Researcher: The target is the serine-protein kinase RsbW from Actinomycetota: MTEETAAPSPGATDVRDAVTVRMPADSAYLSVLRTATAGLAARLDFTLDEIEDLRIGVDEACAMLLTQALPGTDLTTDFELTGDGMRISVSVLTADGRLPARDTFAWTVLSALAGEVDADAGPDDRVSIVLHKRRGVAETA

The starting nanobody, numbered sequentially, is: QVQLVETGGGLVQPGGSLRLSCTASGFTVITKPMTWYRQAPGKQRELVAVIFRYNKEINYTDSVRGRFTISRDNTKNMVYLQMNSLKPEDTAVYYCNVLRGDSWGQGTQVTVSS

Backbone model:
């Protein structure tokens, strides 16, 4: 008796480029992320203003996380280029998994730059900030 | 080369006013999110005000809201901080920068004392 597998998952053909940057959790390396963010956003036809805002938002998110990062560990940034924009996840290992406070001036600035912003705690006290910038899509009549 | 020069600090009585100026070179201030930071003795530098590109949005930290006003003059490529109703706790060195910029000027000292 033979058993057949399920049909292929829908949506697999829509995968866009994905880039991961792993670097020391140290502010000296943030210029690498600024450059990567700008280059990837340019491929997605973001406006120059959107590119600048997103680049600064990534930098701000990293700065927030570096205050909690365990010494001697890495900061990891995952860029996912999607059909409607770009998702950027910045993460560090922390001592206690405590999320950044959301009622701060810094969070207000980050949200103004990046659009959709969230924070999450994962396994092993990994804390992430996720930015999702969508390209402007005009509503048609 | 990005350069930022802060001026306009000084000694002032509580309740007084000062206007800080920031002259920028190496970039055009209207196209950037510009900020004022301050650093009080023994404290970390803190963001005080931000004005986003083309004046789209302006935000302040709670302790200065309603008393301080950030603005810019694009013909002179300058950024300003008008500080009114000054309090002793506003005593600090004030710096301007691009938001998340890594080039710093020497700052300008503001001292508010009775």
């Amino acid at each position: 008796m033979t058993e057949e597998t399920a049909a292929p998952s829908p949506g697999a053909t829509d995968v866009r480029d994905a880039v991961t940057v792993r670097m020391p959790a140290d502010s000296a390396y943030l210029s690498v992320l600024r450059t990567a963010t700008a280059g990837l956003a340019a491929r997605l036809d973001f406006t120059l203003d959107e590119i600048e805002d997103l680049r600064i938002g990534v930098d701000e998110a990293c700065a927030m996380l570096l205050t909690q990062a365990l010494p001697g560990t890495d900061l990891t940034t995952d860029f996912e280029l999607t059909g409607d924009g770009m998702r950027i996840s910045v993460s560090v290992l922390t001592a206690d998994g405590r999320l950044p406070a959301r009622d701060t001036f810094a969070w207000t600035v980050l949200s103004a730059l990046a659009g959709e912003v969230d924070a999450d705690a994962g396994p092993d006290d990994r804390v992430s900030i996720v930015l999702h910038k969508r390209r402007g899509v005009a509503e048609t009549a | 080369q990005v350069q930022l020069v802060e001026t306009g600090g000084g000694l002032v009585q509580p309740g007084g006013s000062l206007r800080l100026s920031c002259t920028a070179s190496g970039f055009t201030v209207i196209t950037k999110p510009m900020t004022w930071y301050r650093q009080a003795p023994g404290k970390q530098r803190e963001l005080v005000a931000v004005i986003f590109r083309y004046n789209k949005e302006i935000n302040y930290t709670d302790s200065v809201r309603g008393r301080f006003t950030i603005s810019r003059d694009n013909t002179k490529n300058m950024v300003y901080l008008q500080m009114n109703s000054l309090k002793p706790e506003d005593t600090a060195v004030y710096y301007c920068n691009v938001l998340r910029g890594d080039s710093w000027g020497q700052g300008t000292q503001v001292t508010v004392s009775s």

Modeller: Every structure and binding outcome here is computed rather than measured.

Researcher: The first variant is F52L. The binder's F52, in CDR2, rests against the target's V109, A112 and L113. Is it predicted as a gain, a loss or neutral?

Modeller: Neutral, so the starting design remains the parent, the best so far. Leucine only grazes the target's A112 and L113, which suggests that the aromatic ring adds little.

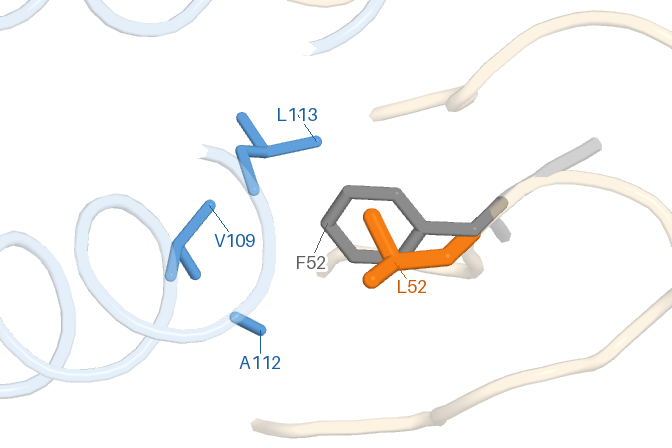
F52L beside the target's V109, A112 and L113, with the old side chain gray, the new one orange and target residues blue. Dashes in these pictures mark polar contacts in a single prediction; the text counts only contacts that most of the models share.

Researcher: The binder's R53, also in CDR2, forms salt bridges with the target's D49 and D53 and hydrogen-bonds to the D49 backbone. Is the R53P version predicted to bind better?

Modeller: No, it is predicted to be far poorer, and is dropped. No reliable binding pose emerges. Proline offers these aspartates neither charge nor a hydrogen-bond donor, and it may also distort the loop.

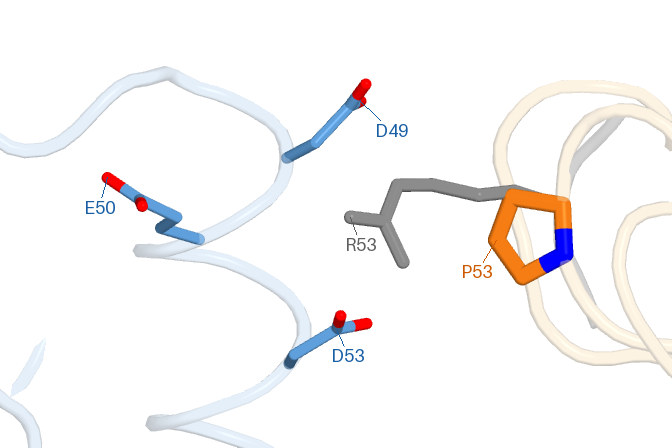
R53P, laid onto the parent's pose, with the target's D49, E50 and D53.

Researcher: Next door, the binder's Y54 just brushes the target's D49. Does Y54R strengthen or weaken the modelled complex?

Modeller: It weakens it in the prediction, so tyrosine stays. The variant's placement is uncertain, and tyrosine's faint contact doesn't explain the loss. A positive charge near an acidic residue apparently isn't enough.

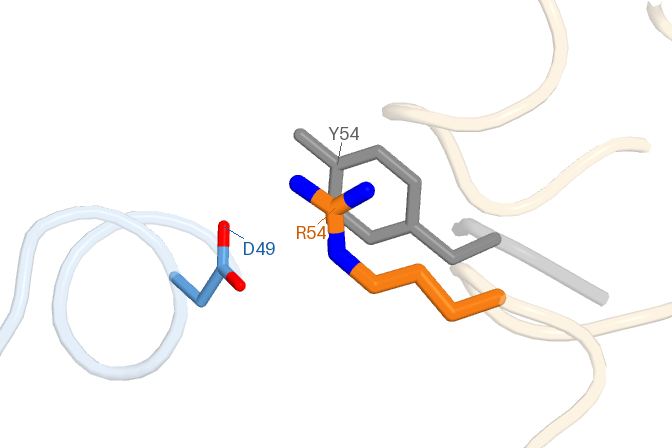
Y54R with the target's D49.

Researcher: The binder's N59, in CDR2, lies against the target's F105, and its L99, in CDR3, meets the target's I56, V109 and L113. Do N59I and L99A together give the target a stronger predicted partner?

Modeller: No, a weaker one, and neither is kept. There is no trustworthy pose to inspect. Alanine may be too short for that hydrophobic surface, but the two effects can't be separated.

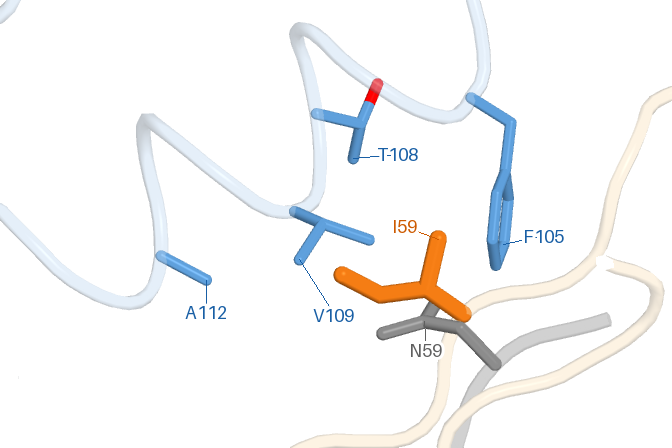
N59I with the target's F105, T108, V109 and A112.

Researcher: The binder's R100, in CDR3, touches the target's I56 and forms salt bridges with its D59 and E60. What's the predicted verdict on R100W?

Modeller: Favorable: stronger predicted binding, making this the new parent. Tryptophan gives up the salt bridges, still touches the target's I56 and E60, and reaches its A106, V109, L110 and L113. The binder's L99 loses contact with the target's I56. Burying a broad ring among nonpolar helical residues probably pays more than charge pairs that must compete with water.

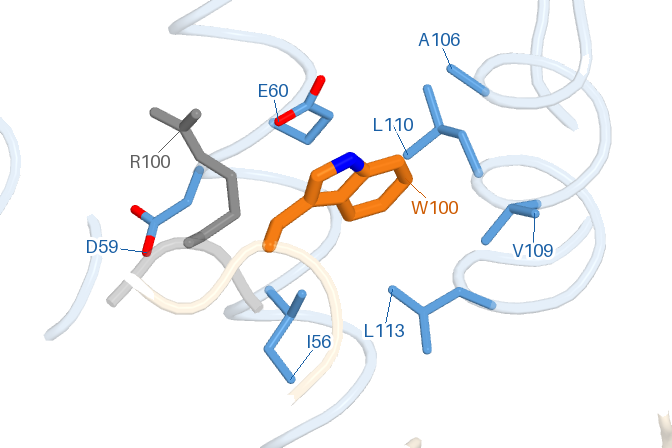
R100W with the target's I56, D59, E60, A106, V109, L110 and L113.

Researcher: Assume Y54M replaces the binder's tyrosine that skims the target's D49. Is binding predicted to drop?

Modeller: Yes, it is predicted to drop, and the parent stands. Again the pose is unresolved. Arginine and methionine are both flexible and lack a ring, so an aromatic residue might help shape this loop, though the contacts don't show it.

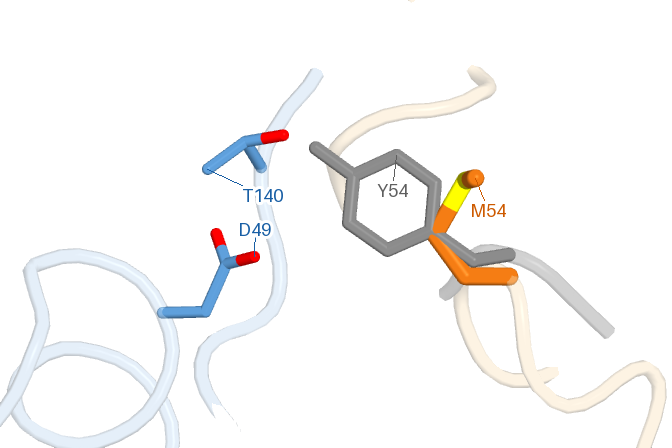
Y54M with the target's D49 and T140.

Researcher: The binder's L99 now sits against the target's V109 and L113. Is L99V a predicted gain, a loss or neutral?

Modeller: A gain, and it joins W100 in the parent. Valine keeps the same partners, while the binder's P33, in CDR1, picks up the target's L113. A more compact side chain that is still hydrophobic may let its neighbors settle closer.

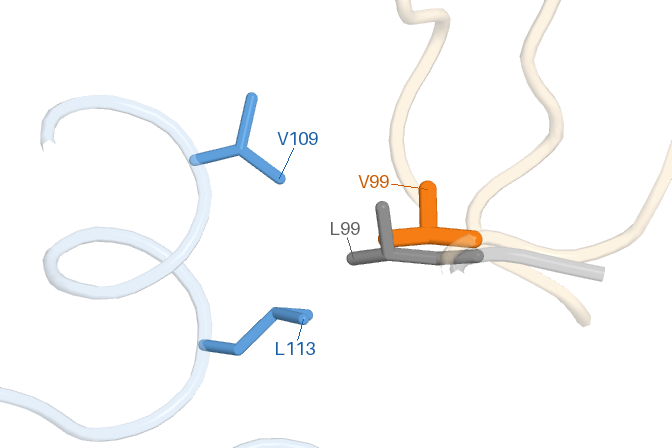
L99V with the target's V109 and L113.

Researcher: Back at the binder's N59, which leans on the target's F105, is the N59D version a better predicted binder than the parent?

Modeller: No, they're on par, so asparagine stays. Aspartate still meets the target's F105, although the binder's V50 loses touch with the target's V109. The similar shapes of aspartate and asparagine may explain the tie.

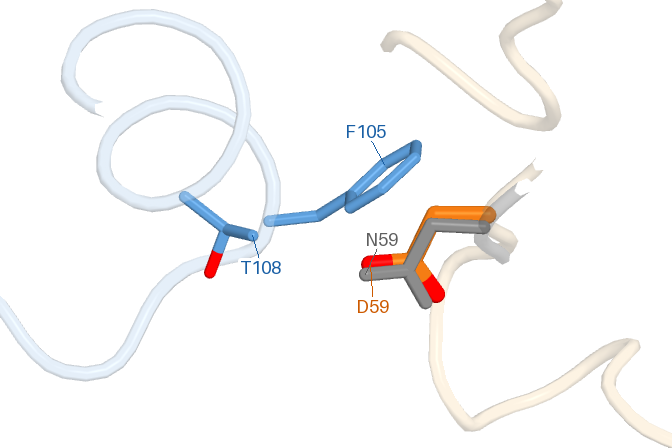
N59D with the target's F105 and T108.

Researcher: Now I30L with N59L. The binder's I30, in CDR1, has no consistent target contact, and its N59 still touches the target's F105. Does the pair strengthen or weaken the modelled complex?

Modeller: It strengthens it in the prediction, and both are carried forward. The binder's L30 makes no lasting contact either, its L59 lies against the target's F105, and its V99 loses the target's V109. Leucine plausibly suits a phenyl ring better than a polar side chain does, but neither substitution can take the credit alone. The earlier isoleucine at 59 came with L99A, so it says little about this.

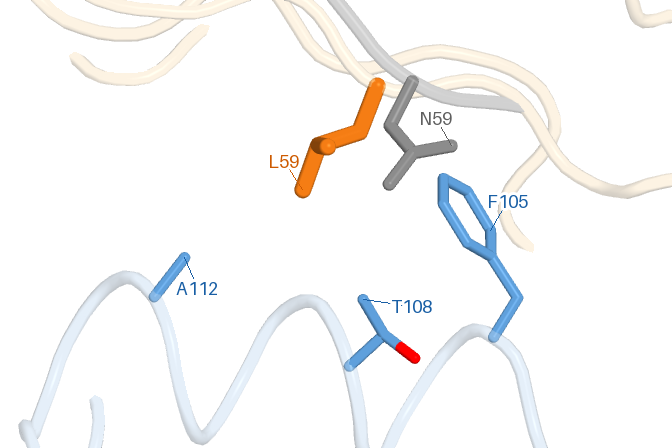
N59L with the target's F105, T108 and A112.

Researcher: In this parent, the binder's R53 forms salt bridges with the target's D49, E52 and D53, while the binder's K56, also in CDR2, has no regular partner. Do R53K and K56R give the target a stronger predicted partner?

Modeller: No, a much weaker one, and both are discarded. Lysine keeps the salt bridges to the target's D49 and D53 and hydrogen-bonds to the D49 backbone, but misses E52. The binder's R56 grazes the target's A112, and its L59 gains the target's V109. These shifts hardly explain so large a loss. Arginine's broad, flat tip may span the acidic cluster better than lysine's amine, though K56R could also be responsible.

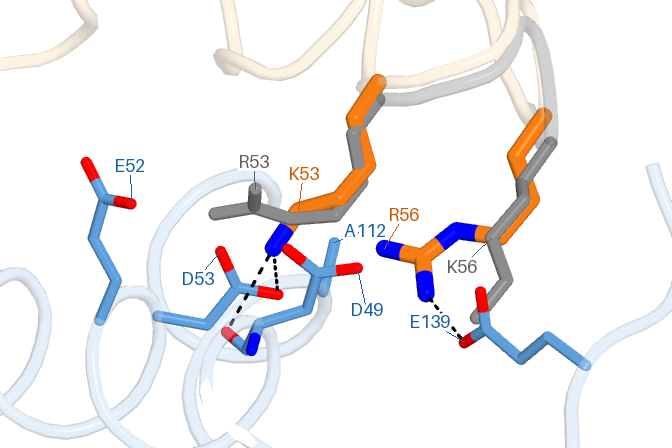
R53K and K56R with the target's D49, E52, D53, A112 and E139.

Researcher: The binder's P33 touches the target's L113, and its F52 covers the target's A112 and L113. What's the predicted verdict on P33N with F52M?

Modeller: Favorable: stronger predicted binding, and both enter the parent. The binder's N33 hydrogen-bonds to the target's D53, and its M52 retains the ring's partners. The binder's L59 adds the target's T108 and V109, and its V99 meets L113, while its K32 loses some packing against the target's E52. A donor beside an aspartate and a pliable side chain on the helix could each help, and their shares are unknown.

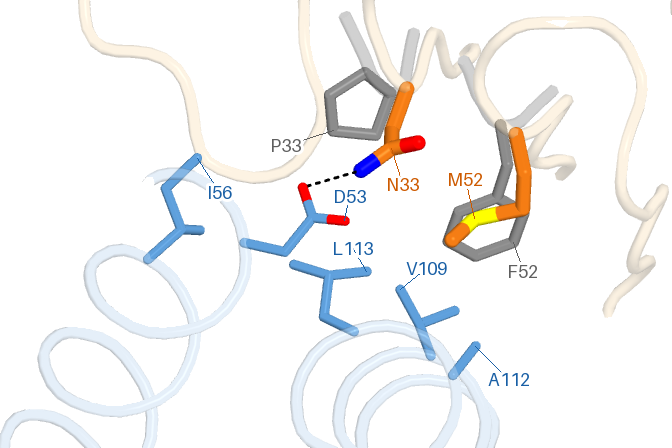
F52M and P33N with the target's D53, I56, V109, A112 and L113.

Researcher: Assume N33P and W100R are introduced together. The binder's N33 bonds to the target's D53, and its W100 spans the target's I56, E60, A106, V109, L110 and L113. Is binding predicted to drop?

Modeller: Yes, it is predicted to drop sharply, so the parent stands. Proline trades the hydrogen bond for contact with the target's I56 and L113, and the binder's V99 shifts from L113 to I56. Arginine restores the salt bridges to the target's D59 and E60 but leaves its A106, V109, L110 and L113. That lost packing is a likely cause, though this pair doesn't isolate it.

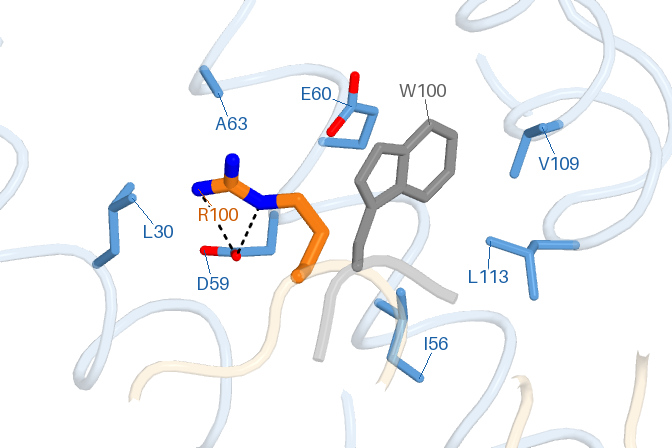
W100R with the target's L30, I56, D59, E60, A63, V109 and L113.

Researcher: The binder's M52 rests on the target's A112 and L113, and its Y54 has only slight contact with the target's D49. Is M52L with Y54W a predicted gain, a loss or neutral?

Modeller: Neutral, and neither is adopted. Leucine again only skims the target's A112 and L113, tryptophan hydrogen-bonds to its D49, and the binder's V99 loses L113. The new bond may offset looser packing. The result also fits a preference for an aromatic ring at binder position 54.

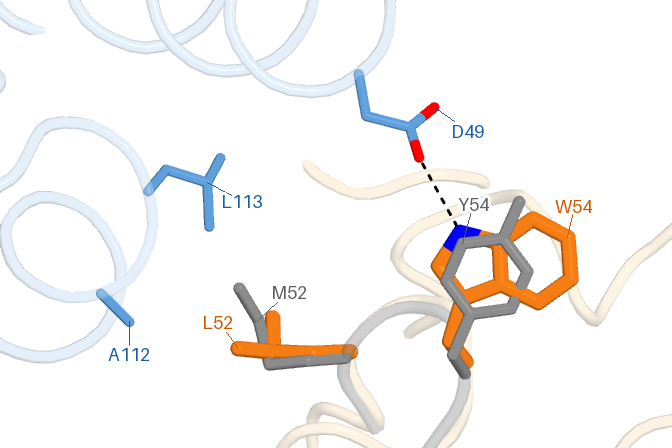
M52L and Y54W with the target's D49, A112 and L113.

Researcher: Take W100R alone, replacing the binder's ring that stretches from the target's I56 and E60 across to L113. Is that version a better predicted binder?

Modeller: No, it is predicted to be far poorer, so tryptophan stays. Arginine touches the target's I56 and pairs with its D59 and E60, but abandons the nonpolar patch from A106 to L113. The binder's L47 and V50 also lose the target's V109, and its V99 loses L113. Tryptophan therefore seems to seat the surrounding interface too. This substitution alone could account for the earlier loss alongside N33P.

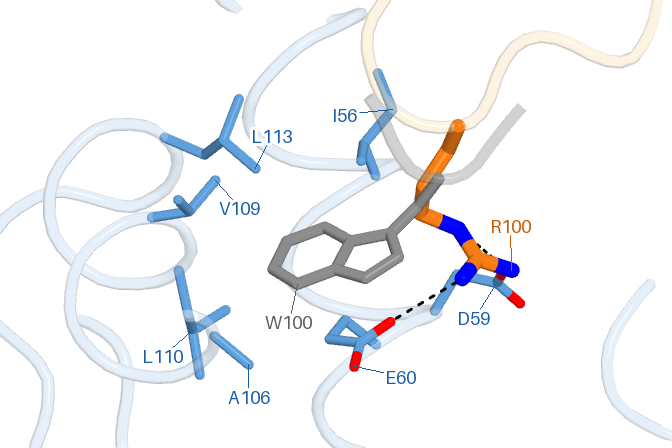
W100R with the target's I56, D59, E60, A106, V109, L110 and L113.

Researcher: With the binder's M52 on the target's A112 and L113, and its W100 on that same nonpolar patch, do M52W and W100L strengthen or weaken the modelled complex?

Modeller: They weaken it greatly in the prediction, and neither is kept. No dependable pose is found. Leucine may be too small to replace the ring at 100, tryptophan may crowd position 52, or both.

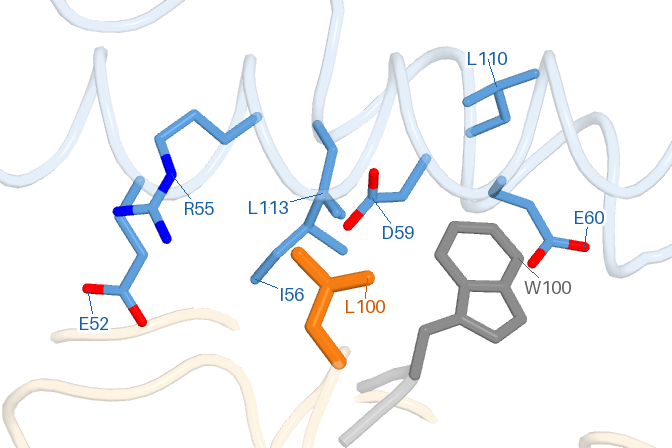
W100L, laid onto the parent's pose, with the target's E52, R55, I56, D59, E60, L110 and L113.

Researcher: Which design is best overall?

Modeller: The one carrying I30L, P33N, F52M, N59L, L99V and R100W. It has a confidently modelled interface and is predicted to bind far better than the start: QVQLVETGGGLVQPGGSLRLSCTASGFTVLTKNMTWYRQAPGKQRELVAVIMRYNKEILYTDSVRGRFTISRDNTKNMVYLQMNSLKPEDTAVYYCNVVWGDSWGQGTQVTVSS

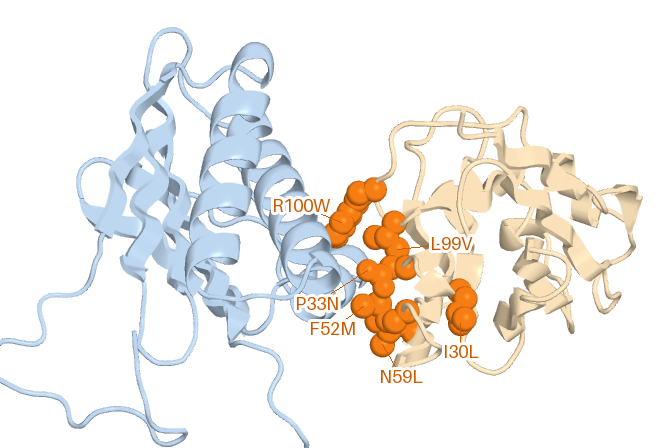
The whole final complex, with the target pale blue, the binder pale orange and side chains that differ from the start as orange spheres.

Researcher: What does this target want from a binder?

Modeller: The predictions favor nonpolar cover for the target's helical face from F105 to L113. The clearest preference is tryptophan at binder position 100, linking that face to the target's I56, with compact valine beside it at 99. The binder's L47, V50, L59 and T61 surround the target's F105. A medium-sized hydrophobic residue at binder position 52 meets the target's A112 and L113, although methionine there, like leucine at 59, improves the prediction only as part of a pair.

At the target's acidic patch, the predictions favor positive charges and hydrogen-bond donors: the binder's R53 for D49 and D53, its K32 for E52, and possibly its N33 for D53. Binder position 54 seems best kept aromatic.

They disfavor proline at binder position 53, arginine or methionine at 54, and above all trading the packing of W100 for salt bridges. Lysine at 53, alanine at 99, leucine at 100 and tryptophan at 52 also call for caution, though each appears only alongside another substitution.